Interviewer: A tryptophan sits in a loop of this target, close to other aromatic side chains. The protein is a CULT domain-containing protein from Desulfatirhabdium butyrativorans, and the binder is a 78-residue minibinder.

The target sequence is: MSMVSAADATALRLKGKPERFSDALLDPGIGVRRKRETASRKEPIRCVACREPVTEERYRIVVQDSHVHVFTNPYGIVFEIGCFELAPGCRLVGLHSDEFTWFAGFSWQIAVCCGCEGHLGWRFTSDIRVFWALVLDRLT

The starting design is: SKEERRAIRKEMKSLSKEERREVMKEVREEYKDLDPNDKEAVSMYQFFIILFMELDPDFAEDLRPAILLLSPGKGNGQ

Structure prediction before any mutation:
Amino acid sequence: MSMVSAADATALRLKGKPERFSDALLDPGIGVRRKRETASRKEPIRCVACREPVTEERYRIVVQDSHVHVFTNPYGIVFEIGCFELAPGCRLVGLHSDEFTWFAGFSWQIAVCCGCEGHLGWRFTSDIRVFWALVLDRLT
Amino acid sequence: SKEERRAIRKEMKSLSKEERREVMKEVREEYKDLDPNDKEAVSMYQFFIILFMELDPDFAEDLRPAILLLSPGKGNGQ
Repeated sequence: MSMVSAADATALRLKGKPERFSDALLDPGIGVRRKRETASRKEPIRCVACREPVTEERYRIVVQDSHVHVFTNPYGIVFEIGCFELAPGCRLVGLHSDEFTWFAGFSWQIAVCCGCEGHLGWRFTSDIRVFWALVLDRLT
Repeated sequence: SKEERRAIRKEMKSLSKEERREVMKEVREEYKDLDPNDKEAVSMYQFFIILFMELDPDFAEDLRPAILLLSPGKGNGQ
């Protein structure tokens, strides 16, 4: 359910000058070349909130012996994440951080949906590997 | 909804930095008793935190307790 929140009403009440945020660091992380014509199934996995394609079934990978991991973060949120080698429908937010990383040796950046900008997960980066951990109940 | 989030982003971009700081304080108060099991509320607060960090990166220090909503962390992963 979409709800108009008090924060939404507050934002509408606070009119001000236009402002532009400085360029977010965009990581092009996606090769421009399509996979070969091999008849792999390209079934899309979509953002549950806006239906934009986020990733594909063929991009699922195993990291640390499992595709799926269940973690609780320091705020108490339980995340069930799946690991993917590519997430073309995500945009990265912010700088790298290694605070509270789930995967030793990896730093992370927040990943949001390109369509609705809702939080979908993180991109994890080490010296030799990059992968995306996406919150599965935010995908469909 | 996607349309609501877009409207919020547009409005926030139209505000001055000081006006956005006041909105940040109001949003933090609105979500001070957030139930971590309320998935919609968690998602919406995460949206606001991300929006504040993108528009005003120096707010990150003021948002440090709330940034934990978006942090990974050691949990019961095994």

How do they meet?

Designer: That tryptophan is the target's Trp102. Together with Trp108, Trp122 and Phe124, it surrounds Pro72 in the binder's tail, while the binder's helices cover the neighboring surface. All the structures and binding effects here are computed, so however believable, they remain unmeasured.

Interviewer: Take Glu54Ser. This glutamate in the binder's third helix forms a salt bridge with the target's Arg91, touches Val93 and lies near the like-charged Glu117. What happens?

Designer: The mutant is expected to bind about as well as the start. Ser54 keeps no lasting contact, the binder moves, and its Pro72 gains a backbone hydrogen bond with the target's Trp102. Losing an attraction and a repulsion together may even out.

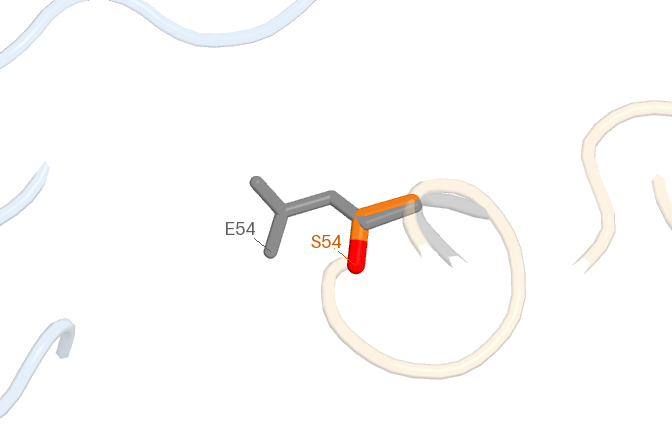
Glu54Ser, with the old binder overlaid on the new pose and no target residue near enough to draw; close-ups show old side chains gray, new ones orange and target residues blue. Only one of the repeated predictions is pictured each time, with dashes for its possible hydrogen bonds; the text goes by what most predictions agree on, which may be fewer bonds.

Interviewer: What about Glu26Ala/Glu40Lys/Pro72Gln? Neither glutamate holds on to the target, while the proline lies among its aromatic rings.

Designer: This one is less likely to bind, by the model. The binder shifts, and Gln72 touches the target's Thr101, Trp102, Trp108 and Phe124, hydrogen-bonding to the Trp102 backbone but losing Trp122. A flexible, polar chain probably suits the pocket less than proline's compact ring, though the other mutations may contribute.

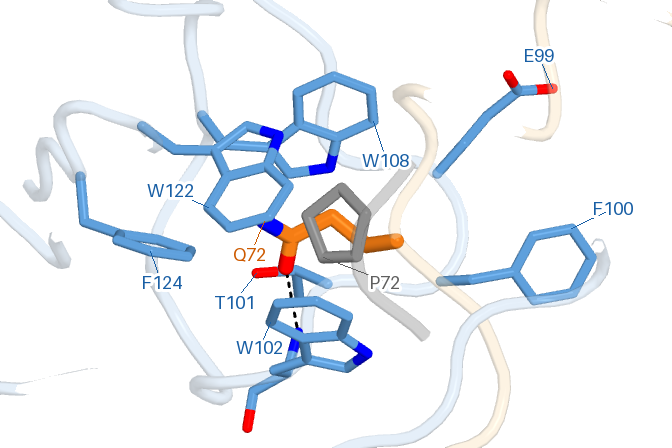
Pro72Gln with the target's Trp102, Trp108, Trp122 and Phe124.

Interviewer: Glu54Asp/Ser71Lys/Pro72Leu changes that proline and the partner of the target's Arg91. It also replaces Ser71, which touches the target's Pro74 and hydrogen-bonds to Asn73 through the backbone.

Designer: The mutant is expected to be a weaker binder than the start. The model cannot place it reliably, so there are no new contacts to read. Leucine is hydrophobic but lacks proline's backbone constraint, which might matter, although no mutation is isolated here.

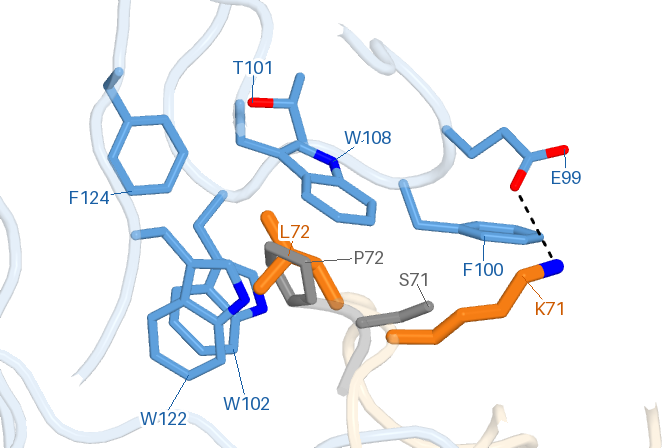
Pro72Leu and Ser71Lys near the target's Glu99, Trp102, Trp108 and Trp122.

Interviewer: And Leu55Arg/Pro72Glu/Lys74Leu? Leu55 has no regular partner, Pro72 occupies the pocket, and Lys74 only grazes the target's Thr72 and the stretch from Phe100 to Trp102.

Designer: By the model, it too is less likely to bind, and its position on the target is uncertain. Burying a negative charge among aromatic rings would be costly. Each of these mutants lacking Pro72 fares worse, which implicates the proline without proving the case.

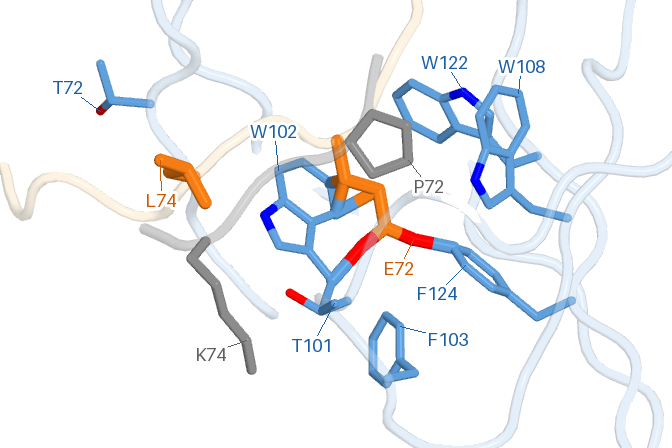
Pro72Glu and Lys74Leu beside the target's Thr72, Trp102, Trp108 and Phe124.

Interviewer: Glu40Asp shortens a side chain in the third helix that has no stable target contact. Does that matter?

Designer: Predicted binding hardly changes. The binder settles a little differently, but Asp40 finds no partner either. Keeping the same charge outside the interface plausibly leaves little to gain or lose.

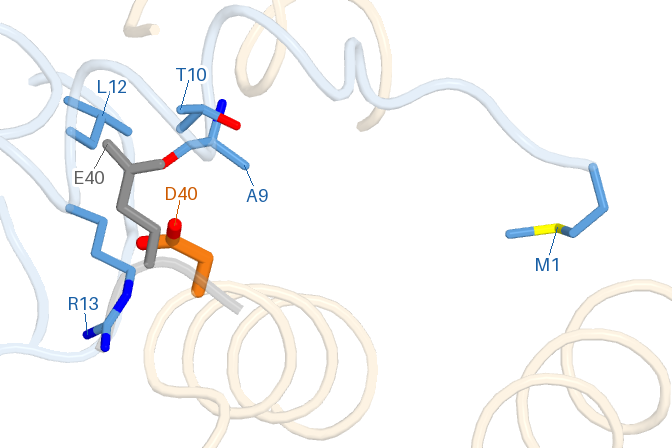
Glu40Asp with the target's Met1, Ala9, Thr10, Leu12 and Arg13.

Interviewer: How about Arg9Gln? This arginine in the first helix rests against the target's Glu117 in a salt bridge.

Designer: The mutant is about as likely to bind as the start, by the model. Gln9 hydrogen-bonds to Glu117, so a neutral partner seems adequate. As the binder adjusts, its Lys74 meets the target's Phe100 and its Ile50 leaves the target's Ile110.

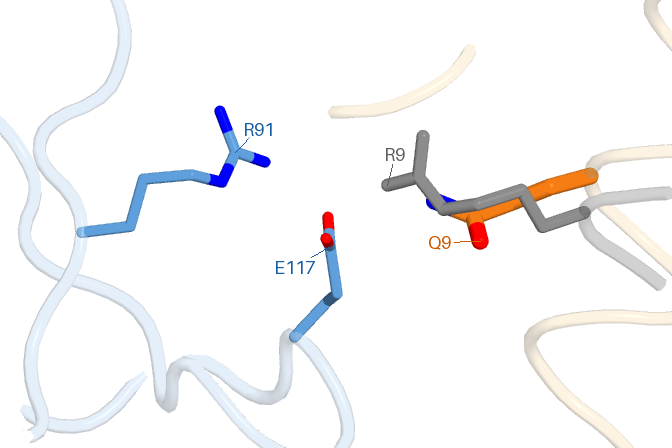
Arg9Gln with the target's Arg91 and Glu117.

Interviewer: Consider Pro36Leu/Pro57Asp/Ser71Lys. Pro36, in a loop, brushes the target's Gly76 and Ile77, Pro57 has no partner, and Ser71 meets the target's Asn73 and Pro74.

Designer: Expected binding stays level. Leu36 reaches the target's Tyr75 and Gly76, and Asp57 remains free. Lys71 keeps the Asn73 bond, forms a salt bridge with Glu99 and lies against Phe100 and Trp108. However, it leaves Pro74, and the shifted binder's Val42 loses the target's Ile77, so gains may offset losses. Lysine seems tolerable here, which casts more suspicion on the earlier Pro72Leu.

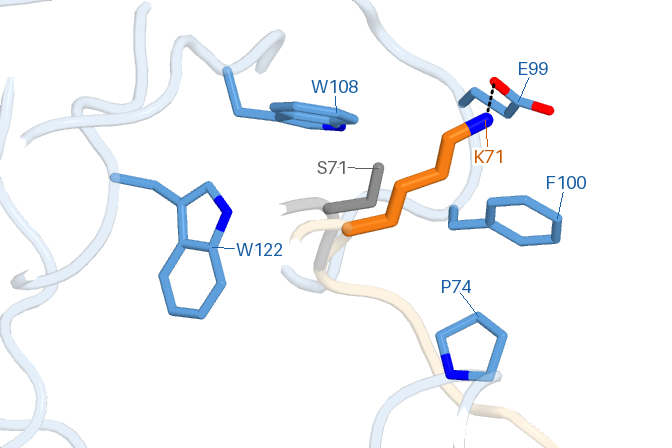
Ser71Lys among the target's Pro74, Glu99, Phe100, Trp108 and Trp122.

Interviewer: What does Ser71Asn do to that same serine, beside the target's Asn73 and Pro74?

Designer: This mutant is expected to be a much stronger binder, and it becomes the best design so far. Asn71 retains both contacts and adds the target's Trp108. The tail resettles: the binder's Pro72 and Lys74 form backbone-to-backbone hydrogen bonds with Trp102 and Phe100 respectively, while Gly73 gives up its bond to Phe100. Asparagine may be just the size to reach Trp108 without leaving Pro74, helping the backbones pair.

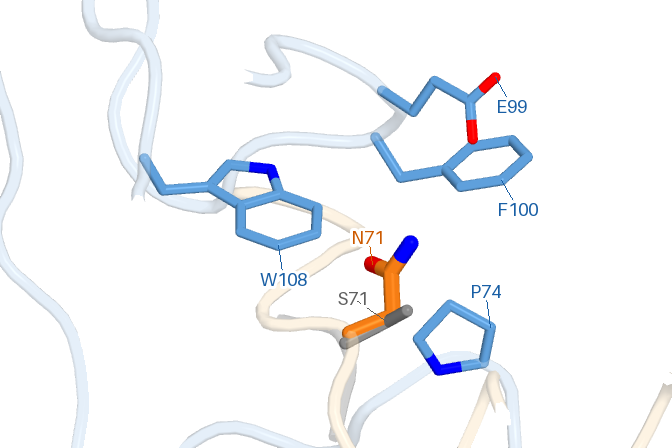
Ser71Asn with the target's Pro74, Glu99, Phe100 and Trp108.

Interviewer: With Asn71 carried forward, what about Glu40Tyr/Ile50Val/Glu54Gln? Glu40 is unpartnered and Glu54 pairs with the target's Arg91. Ile50, in the same helix, nestles against the target's Val93, Ile110, Val112 and His119.

Designer: It is less likely to bind than the best design so far, by the model. Tyr40 picks up the target's Glu19 and Phe21, but Val50 loses Ile110 and His119, and Gln54 keeps only Val93. Since Glu54Ser was tolerated, I suspect valine underfills the hydrophobic patch, though the effects cannot be separated.

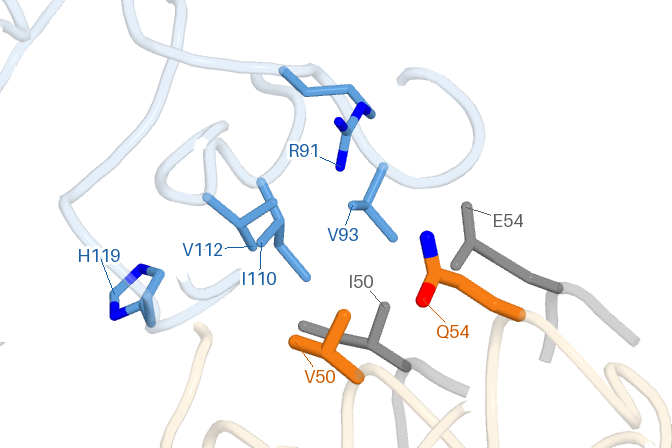
Ile50Val and Glu54Gln against the target's Arg91, Val93, Ile110, Val112 and His119.

Interviewer: Leu69Tyr/Gly73Met/Asn76Phe brings in larger side chains. Leu69 touches the target's Tyr75 and Ile77 and has a backbone bond to Asn73. Gly73 has one to the target's Trp102, which Asn76 skims along with Phe71.

Designer: The prediction is for a far weaker binder. Tyr69 still touches Tyr75 and Ile77, Met73 keeps its bond and reaches the target's Pro74, and Phe76 finds no hold. The binder moves and gains some contact with Trp102, but both Tyr69 and Asn71 lose their bonds to the target's Asn73, and Asn71 leaves Pro74. The added bulk probably pushes the backbone out of alignment, though no single mutation can be blamed.

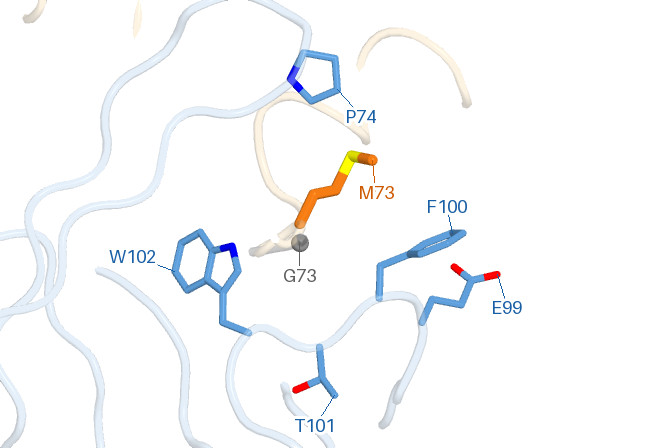
Gly73Met near the target's Pro74, Phe100 and Trp102.

Interviewer: Met44Glu puts a charge in the third helix, where the methionine has no persistent target contact. What follows?

Designer: The model finds it about equally likely to bind. Glu44 is also unpartnered, which may be why. Elsewhere, the binder's Gly75 gains a backbone bond with the target's Thr72, and its Lys39 loses close packing with the target's Asp137. The mutation is not kept.

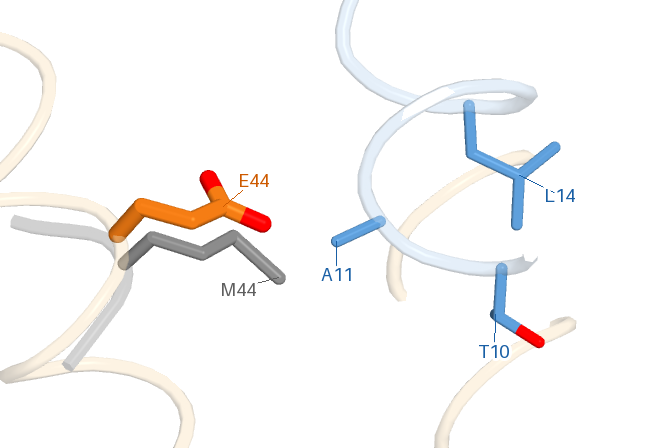
Met44Glu with the target's Thr10, Ala11 and Leu14.

Interviewer: And Pro65Gly? This proline in the fifth helix only just reaches the target's Tyr75.

Designer: No real change in binding is expected. Glycine makes the same glancing contact, suggesting that the interface depends little on this ring.

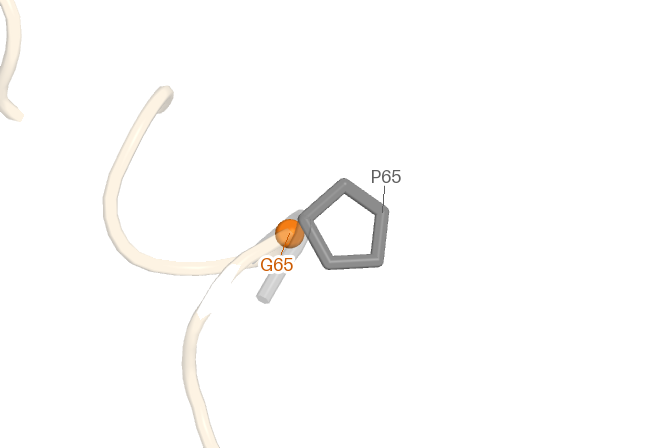
Pro65Gly, with no target residue close enough to show.

Interviewer: Take Ser1Gly/Met12Leu/Met44Glu. Ser1 lightly touches the target's Ala49, and neither methionine, in the first and third helices, engages the target.

Designer: The combination is expected to be a stronger binder, so it is now the best design so far. None of the new residues holds a target contact, and the interface offers no explanation. Met44Glu alone made no clear difference, so the gain may come from the other mutations or from all three together.

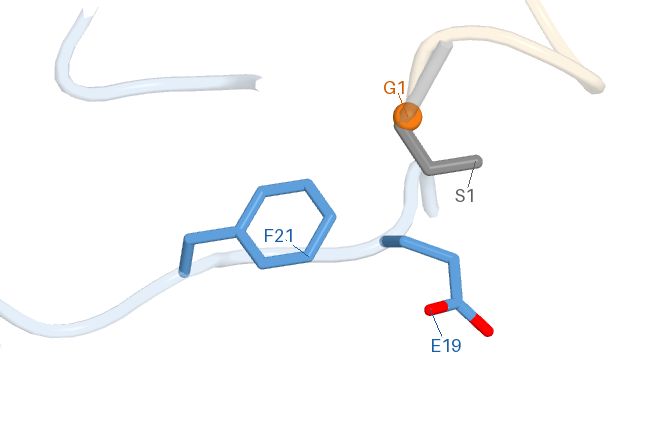
Ser1Gly, with the old binder overlaid on the new pose, and the target's Glu19 and Phe21.

Interviewer: Building on that, Ile67Lys replaces a fifth-helix residue with no regular target contact. How does it fare?

Designer: It is less likely to bind, by the model. Lys67 also finds no partner, and the shifted binder even regains the backbone bond between its Gly73 and the target's Phe100. The contacts don't account for the loss. Perhaps isoleucine supports the binder's own fold just ahead of its contacting leucines.

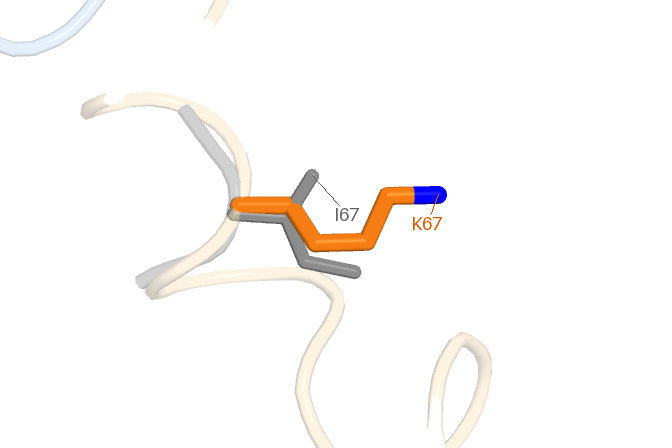
Ile67Lys, with no target residue within drawing range.

Interviewer: What does Pro65Gly do in this background, where the proline still skims the target's Tyr75?

Designer: Again, it is expected to bind about as well as the best design so far. Gly65 keeps that faint contact, so the position appears to tolerate flexibility in both backgrounds.

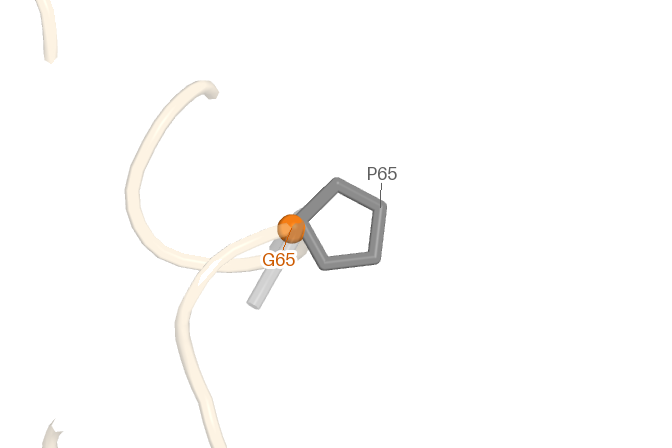
Pro65Gly, with the old binder overlaid on the new pose and no target residue nearby.

Interviewer: Lys74Arg alters the tail residue whose backbone pairs with the target's Phe100. Is there an effect?

Designer: The modelled chance of binding is much the same. Arg74 keeps the bond, as one might expect when it needs no side-chain atoms. Nearby, the binder's Asn71 trades contact with Phe100 for a hydrogen bond to the target's Glu99.

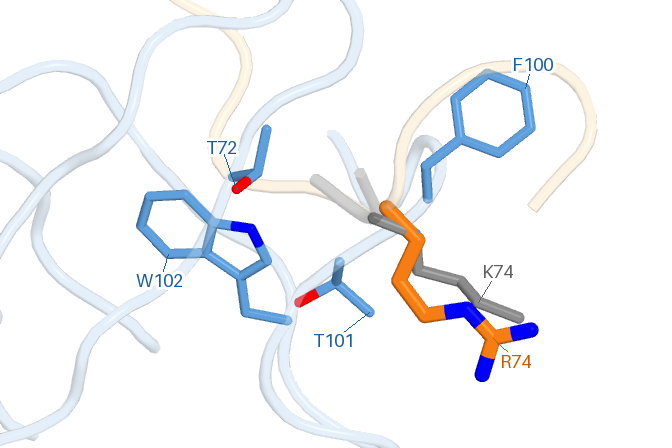
Lys74Arg beside the target's Thr72, Phe100, Thr101 and Trp102.

Interviewer: What of Glu11Gln/Glu26Asp/Glu30Asn? These glutamates in the first two helices have no lasting target contacts.

Designer: The mutant is expected to be neither stronger nor weaker. The replacements stay clear of the target too, so these mild polar swaps probably leave the interface undisturbed.

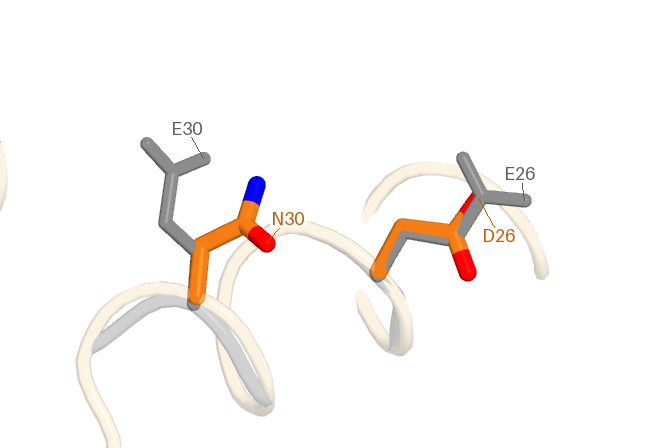
Glu26Asp and Glu30Asn, with the old binder overlaid on the new pose and no target residue close enough to draw.

Interviewer: Which design comes out best overall?

Designer: The one carrying Ser1Gly/Met12Leu/Met44Glu/Ser71Asn. It is expected to be a far stronger binder than the start, and its interface is predicted with confidence.

Its sequence is: GKEERRAIRKELKSLSKEERREVMKEVREEYKDLDPNDKEAVSEYQFFIILFMELDPDFAEDLRPAILLLNPGKGNGQ

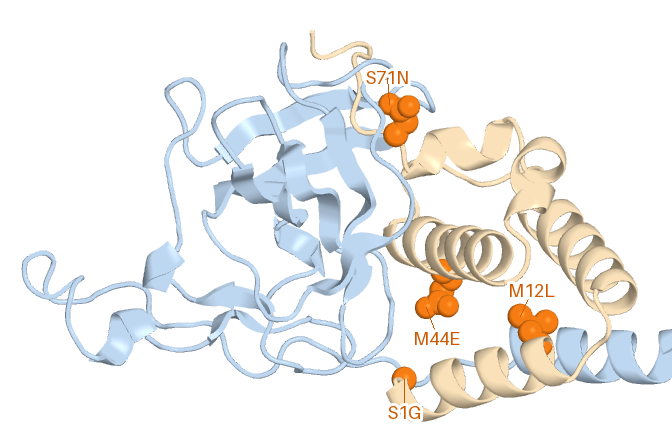
The final complex, with the target pale blue, the binder pale orange and side chains that differ from the start as orange spheres.

Interviewer: So what does this target want from a binder?

Designer: The predictions favor a tail that seats Pro72 among the target's Trp102, Trp108, Trp122 and Phe124. Just before it, the binder's Asn71 has the clearest support, a modest polar side chain that spans the target's Pro74 and Trp108. Backbone hydrogen bonds fasten this stretch, from the binder's Leu68, Leu69 and Asn71 to the target's Asn73, and along the tail to Trp102, Phe100 and Thr72.

They also favor hydrophobic cover: Leu68 and Leu69 over the target's Tyr75, and Ile50 and Leu70 over its Ile110 and His119. The binder's Lys2 and Lys39 pair with the target's Glu52 and Asp137, though neither is varied, while the salt bridges from Arg9 and Glu54 each look dispensable.

Avoid a charge at binder position 67. On the less certain evidence of combined mutations, also avoid replacing Pro72, shrinking Ile50 or crowding positions 69 and 73. Above all, the predictions favor keeping the tail's backbone aligned with the target around the aromatic pocket.